# Designing a minibinder against CdiI

The target is CdiI from Pseudomonas aeruginosa.

Target sequence: MPERVGLSGWAWRSSSPVAVISRSLDEMVGICGDFELSEDGLDEFHFAVYRYVGKYFLLLRYFNYPGEGDVFMHDGEFDSEALFGFLSGIGLSESDVSWMLREGNG

Starting binder sequence: MDVRKLMEEYGFDSSPVSDRLFDLLNDFAEGLGRPADIKAELEKMSLEDLFSLREFLKDAAAKEKGTDSYAAKAMSYIVASVIMDALN

Computed backbone of the complex, before any changes:
Amino acid sequence: MPERVGLSGWAWRSSSPVAVISRSLDEMVGICGDFELSEDGLDEFHFAVYRYVGKYFLLLRYFNYPGEGDVFMHDGEFDSEALFGFLSGIGLSESDVSWMLREGNG
Amino acid sequence: MDVRKLMEEYGFDSSPVSDRLFDLLNDFAEGLGRPADIKAELEKMSLEDLFSLREFLKDAAAKEKGTDSYAAKAMSYIVASVIMDALN
């Protein structure tokens, strides 16, 4: 089961978005709980960081973007099986993914 | 998605973005390529031009629909990560 962890362990320099989730913030809160607030010196965002199968997954949603949130993974760690396992573990499914990296990329 | 065309339609100066970077962004919108290659090209740009590109991508994420909106949002984060790395 994915374990909620803190943002301080996140390696921003070497991470990238790998998927977009087609759920609203309210829907995400109902499915996987409250999100934390932070800012990156550019914009404010809601976020949650998870550890799963030795990998880290960041759910991130900027305040000023309408629509969906993003999933981030550390560069080179993208694995679609691990991504779908993570999503399933927090209560989402493949049908919630509106865009993602393809096999062999990352 | 044709990122150069969209950028010009939005009234942003496209000249700071290399042909290679536009190709990489167009591929990324289809889920192809490696984000690290995009970052390498972004690292060649001035901070001022990176801020401008990020603002365009945020505008596109808000105004475009479907896959184009999702891809623009993802691109904007990649640009933001390069900006933040340059600032820190």

All structures and binding effects here are inferred by computation rather than measured.

## Helix 5 and the target's strands

The A62T+A74L design is predicted to grip the target more tightly than the starting binder. In binder helix 5, A74 touches target P17 and W99, and leucine extends that reach to V20 and D70. Binder Y77 also gains a hydrogen bond to target D70, while position 62 in helix 4 lets go of target P66. Fuller packing by leucine is the likely benefit, though the mutations are not tested apart. Both carry forward.

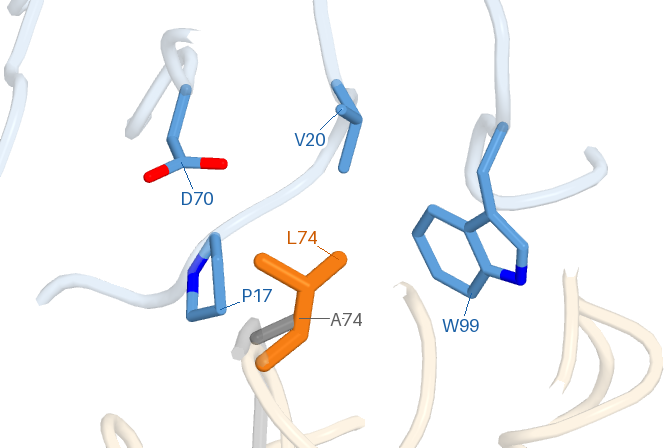
Binder A74L beside target P17, V20, D70 and W99, with the old side chain gray, the new one orange and target residues blue. Dashes in these pictures mark polar contacts in a single prediction; a bond that most other predictions lack is treated as absent in the text.

Swapping in K73R+L74N is expected to give a weaker binder than the best design so far. Arginine keeps lysine's contacts with target Y65 and D70 and adds a salt bridge and a backbone hydrogen bond with E68. Asparagine, however, loses target V20 and D70. Placing a polar amide against a largely nonpolar patch may cost more than the arginine returns, and neither mutation is kept.

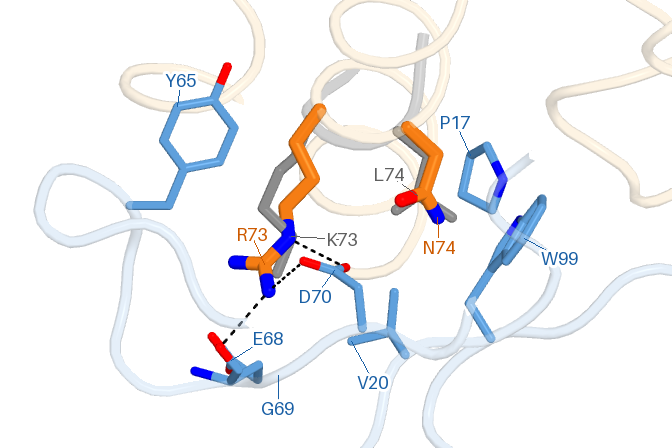
Binder K73R+L74N among target P17, V20, Y65, E68, D70 and W99.

With Y77I+M84L, the modelled interface is likely better than that of the best design so far. Isoleucine stays against target Y62, Y65 and F72, but gives up tyrosine's contacts with P17 and D70, including the hydrogen bond. Leucine, like methionine, lies on target D40 and L42, though it misses G41, and binder R54 comes off target L42. These losses do not explain the gain; perhaps compact aliphatic side chains fit with less strain. Both mutations carry forward.

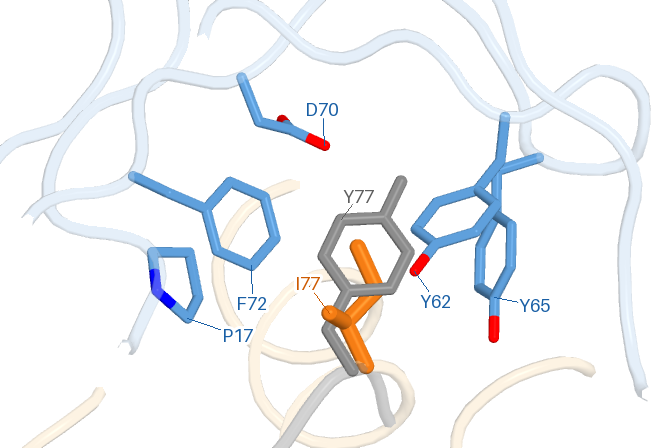
Binder Y77I with target P17, Y62, Y65, D70 and F72.

The predicted grip of L74R+L84K is far looser. The binder cannot be placed reliably on the target, so there are no new contacts to read. The leucines it replaces cover target P17, V20 and W99 at one site and L42 at the other. Target D70 and D40 lie alongside, but I suspect they cannot repay the cost of burying positive charges.

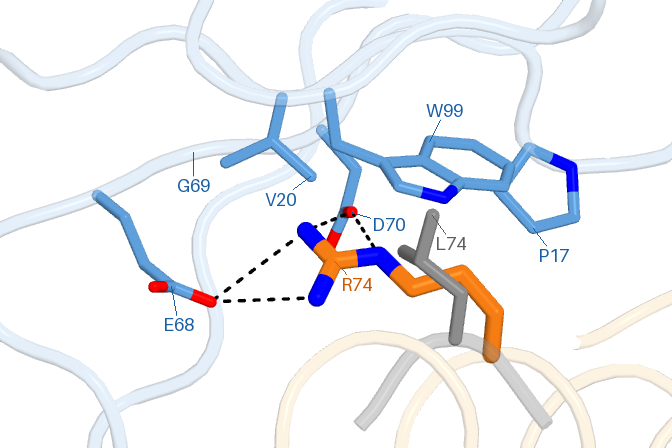
Binder L74R near target P17, V20, E68, D70 and W99.

## The loop after helix 2 and its neighbours

Introducing G31I+K73L is predicted to make a far weaker binder. Binder G31 forms a backbone-to-backbone hydrogen bond with target R102, which isoleucine loses, possibly because the loop needs glycine's conformational freedom. Binder K73 lies along target Y65, bonds to the E68 backbone and pairs with D70, whereas leucine touches only target G67. The binder shifts, its F28 and A29 leaving target W99, and new polar contacts from binder R54 evidently do not compensate.

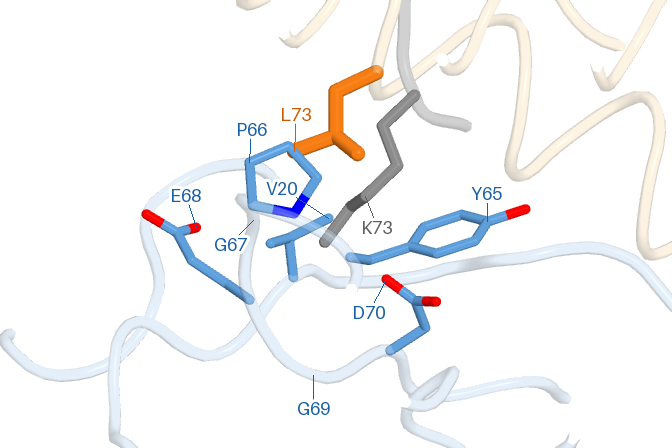
Binder K73L beside target Y65, G67, E68 and D70.

The computed interface for A29W+P35S is likely worse. Binder A29 hydrogen-bonds through its backbone to target W99, and tryptophan makes no lasting contact in its place. In helix 3, serine trades proline's packing on target S16 and L101 for a hydrogen bond to S16. Binder F28 also loses target L101, so uncovering that leucine may outweigh the contacts gained elsewhere.

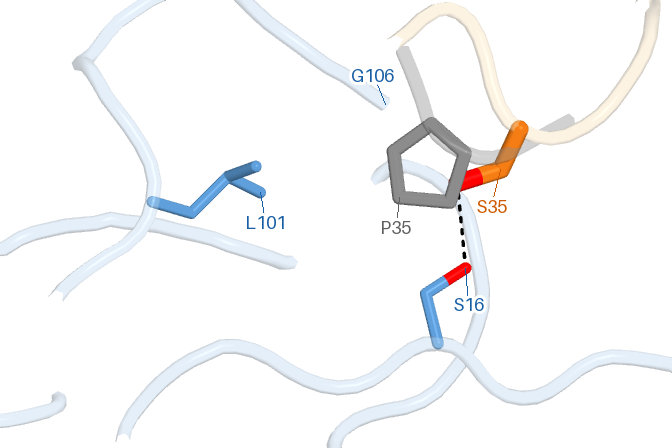
Binder P35S with target S16, L101 and G106.

## Helices 3 and 5 around target P17 and Y65

K39N+I77R has a much looser predicted hold on the target. Binder K39 hydrogen-bonds to target S14, S16 and the S15 backbone and forms a salt bridge with D75; the shorter, neutral asparagine keeps none of this. Arginine at 77 gains a hydrogen bond to target Y62 and still touches F72, but leaves Y65. Either the lost lysine network or a charge among those rings could be responsible.

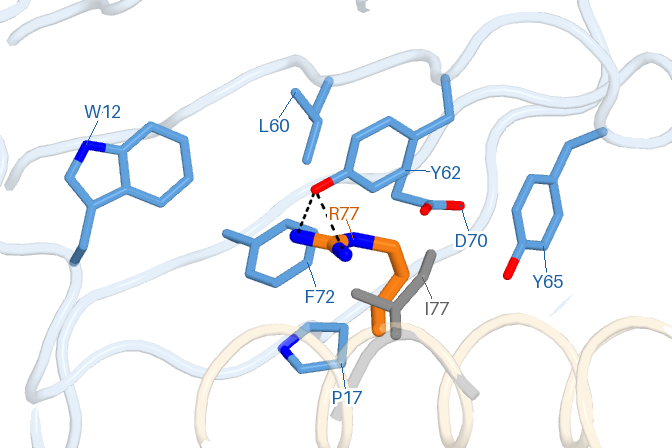
Binder I77R among target P17, Y62, Y65, D70 and F72.

Swapping in L74T+I78Y is expected to weaken binding greatly. Threonine retains target P17 and W99 but falls short of V20 and D70. Tyrosine at 78 spreads from target P17 onto S16, while binder K39 loses its hydrogen bonds to target S15 and S16, and binder Y70 comes off target W99. My reading is that one site is underfilled and the next is crowded.

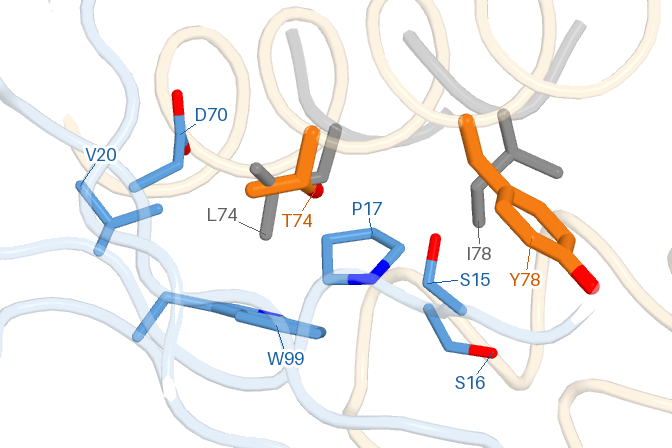
Binder L74T+I78Y with target S15, S16, P17, V20, D70 and W99.

For A71M+S76K, the modelled interface is likely far worse. Binder A71 only grazes target W99, and methionine finds no stable partner. Lysine at 76 still rests against target Y65 but lacks serine's hydrogen bond to it. Along the helix, binder K73, L74 and L84 lose contacts with target E68, D70 and D40, respectively, which suggests that the longer side chains disturb how helix 5 sits.

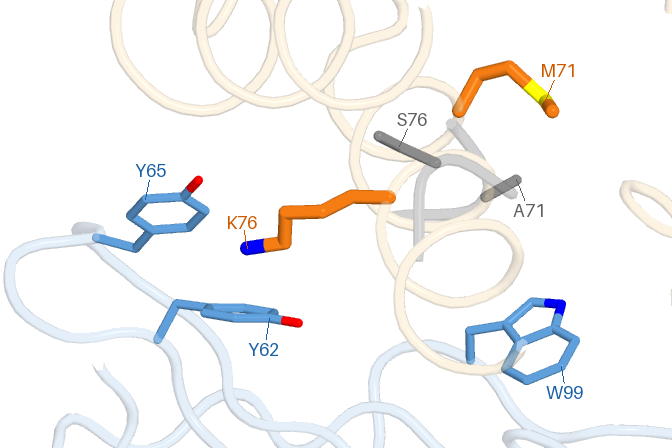
Binder A71M+S76K near target Y62, Y65 and W99.

## Around target W99 and R102

The E30Y+G33M design is computed to grip far more loosely. Binder E30, at the end of helix 2, only brushes target R102, and G33 in the following loop brushes target L101 and E103. No dependable complex emerges after the change, and such light contacts do not explain so large a loss. The glycine may matter for the shape of the loop.

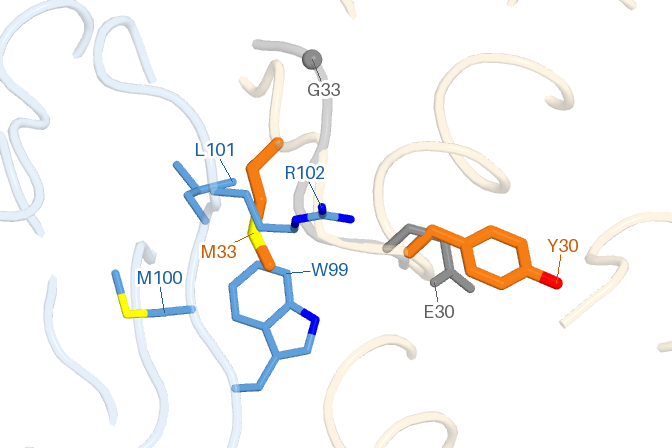
Binder E30Y+G33M laid onto the earlier design's pose, beside target W99, M100, L101 and R102.

Putting in L74Y+L84F is predicted to leave a much weaker binder. Its position on the target becomes uncertain, so I can reason only from the leucines, with 74 nestled among target P17, V20, D70 and W99 and 84 against target D40 and L42. Aromatic rings offer plenty of nonpolar surface, but are probably too bulky or rigid for at least one of these sites.

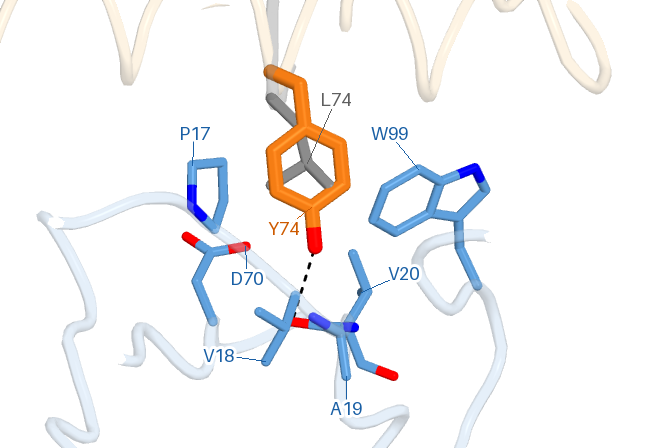
Binder L74Y with target P17, A19, V20, D70 and W99.

The predicted interface of Y70F+L74A is likely far poorer than that of the best design so far. Phenylalanine preserves tyrosine's packing on target V20, E68, S98 and W99, but has no hydroxyl to bond with E68. Alanine withdraws from target V20 and D70, undoing the earlier gain in packing. Binder D85 picks up a salt bridge to target R13, apparently too little to offset these trims.

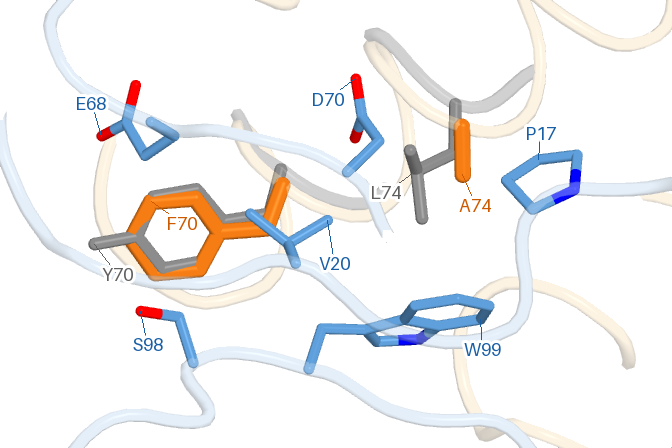
Binder Y70F+L74A among target P17, V20, E68, D70, S98 and W99.

## Helix 4 and the polar contacts

G31D+R54V loosens the predicted grip sharply, and the model settles on no trustworthy arrangement. Valine cannot reproduce the salt bridge from binder R54, in helix 4, to target D43. Aspartate replaces the glycine whose backbone pairs with target R102. As with isoleucine there, a side chain may distort the loop, although neither design changes G31 alone.

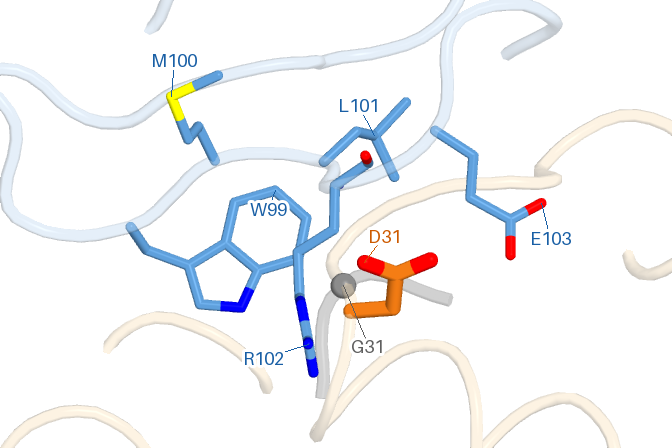
Binder G31D laid onto the earlier design's pose, near target W99, L101, R102 and E103.

Swapping in K39Q+K58Y is expected to give a weaker binder. Glutamine only skims target S15, S16 and D75, where lysine makes hydrogen bonds and a salt bridge. Tyrosine at 58 keeps target Y65 and adds packing and a backbone hydrogen bond with N64, while binder F51 leaves target L42. Taken with the asparagine design, this suggests that a neutral amide cannot stand in for binder K39.

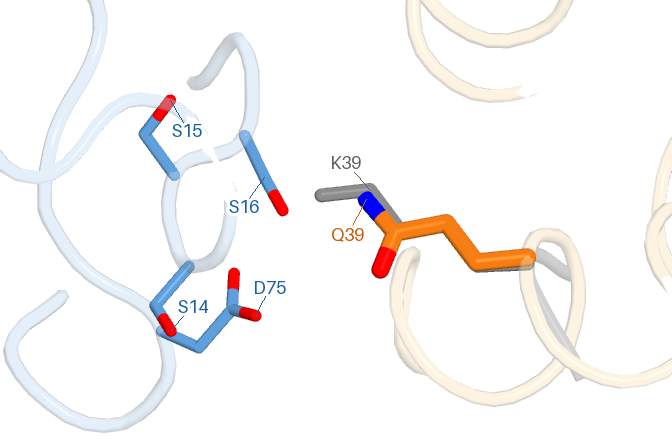
Binder K39Q beside target S14, S15, S16 and D75.

## Along helix 5, from target W99 to L42

With Y70H+S76Y, the computed interface is likely much worse. Histidine makes only glancing contact with target S98 and W99 and loses V20 and E68. Tyrosine at 76 leans on target Y62 and Y65 without serine's hydrogen bond. The binder moves, breaking the backbone bonds from its A29 and G31 to target W99 and R102. A smaller ring at 70 and added bulk at 76 plausibly unseat the helix.

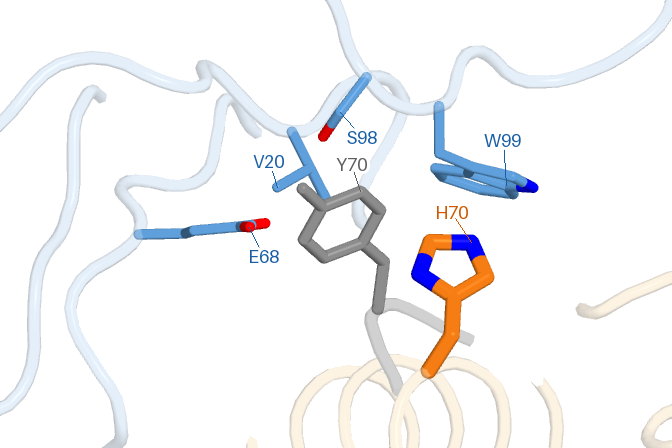
Binder Y70H with target V20, E68, S98 and W99.

The F51I+I77F design's predicted grip is about the same as before. Phenylalanine at 77 keeps target Y62, Y65 and F72 and adds D70, while isoleucine at 51 loses target L42 and binder S76 stops packing against target Y65. The mutations may each be neutral, or they may cancel. The best design so far keeps F51 and I77.

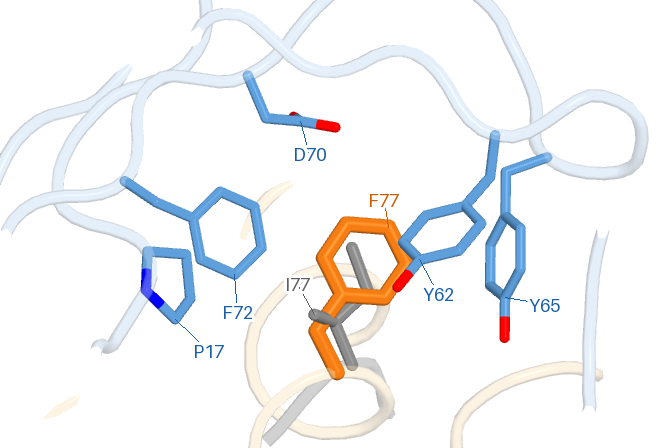
Binder I77F among target P17, Y62, Y65, D70 and F72.

Introducing K73V+I78Y is predicted to leave a far weaker binder, with no credible bound structure to inspect. Valine lacks the length and charge that binder K73 uses at target Y65, E68 and D70. Tyrosine again replaces a compact isoleucine on target P17. Both changes echo earlier losses, but their shares cannot be separated.

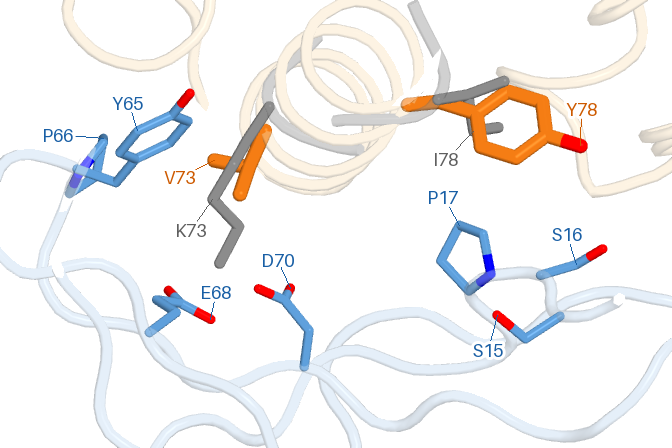
Binder K73V+I78Y near target S16, P17, Y65, E68 and D70.

For A80H+S81Q, the modelled interface is likely better than that of the best design so far. Binder A80 hardly reaches target L42, and S81 has no consistent partner. Histidine now packs against target L42 and Y62 and hydrogen-bonds to D40, while glutamine bonds to the backbone of target W12 and S15. Binder A71 gains target W99 and binder D85 pairs with target R13, although binder F51 and R54 release target L42 and D43. The longer polar side chains seem to span a gap, and both are kept.

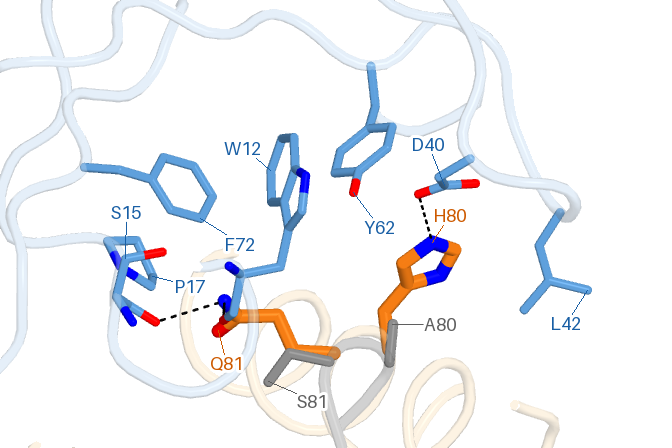
Binder A80H+S81Q with target W12, S15, D40, L42 and Y62.

## The whole interface

The best design overall carries A62T+A74L+Y77I+A80H+S81Q+M84L. Its interface is modelled with confidence, and it is predicted to bind far better than the starting binder.

Final binder sequence: MDVRKLMEEYGFDSSPVSDRLFDLLNDFAEGLGRPADIKAELEKMSLEDLFSLREFLKDAATKEKGTDSYAAKLMSIIVHQVILDALN

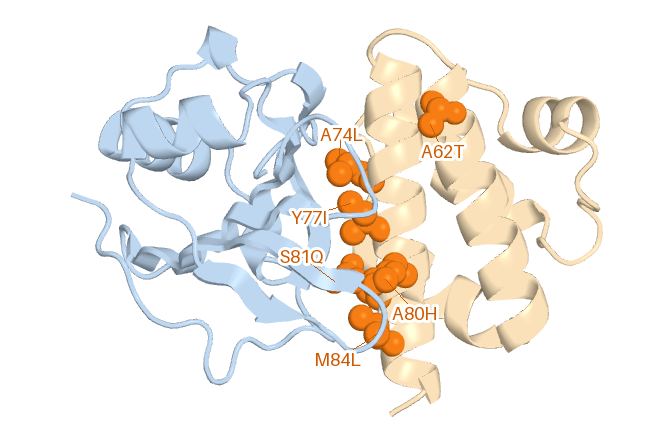
The final complex, with the target pale blue, the binder pale orange and side chains that differ from the start as orange spheres.

Because the mutations come in pairs, preferences at single positions are inferences. The predictions favor a binder whose helix 5 presents medium-sized nonpolar side chains: leucine at 74 against target P17, V20 and W99, isoleucine at 78 on target P17, and leucine at 84 on target L42. Isoleucine suits binder position 77, facing target Y62, Y65 and F72, and phenylalanine appears tolerable there.

Around that core, they favor polar groups of the length needed to meet a partner. On the binder these are Y70 lying across target V20, E68 and W99, K73 reaching target D70, a small S76 at target Y65, H80 at target D40, and Q81 at the backbone of target W12 and S15. Outside helix 5, they favor binder K39 between target S16 and D75, P35 on target L101, and a loop that keeps G31 and G33 beside target R102.

The changes they argue against are charged or aromatic replacements for the binder's leucines at 74 and 84, smaller or polar residues at 74, aliphatic residues at 73, bulk at 76 or 78, neutral amides at 39, and side chains on the loop glycines.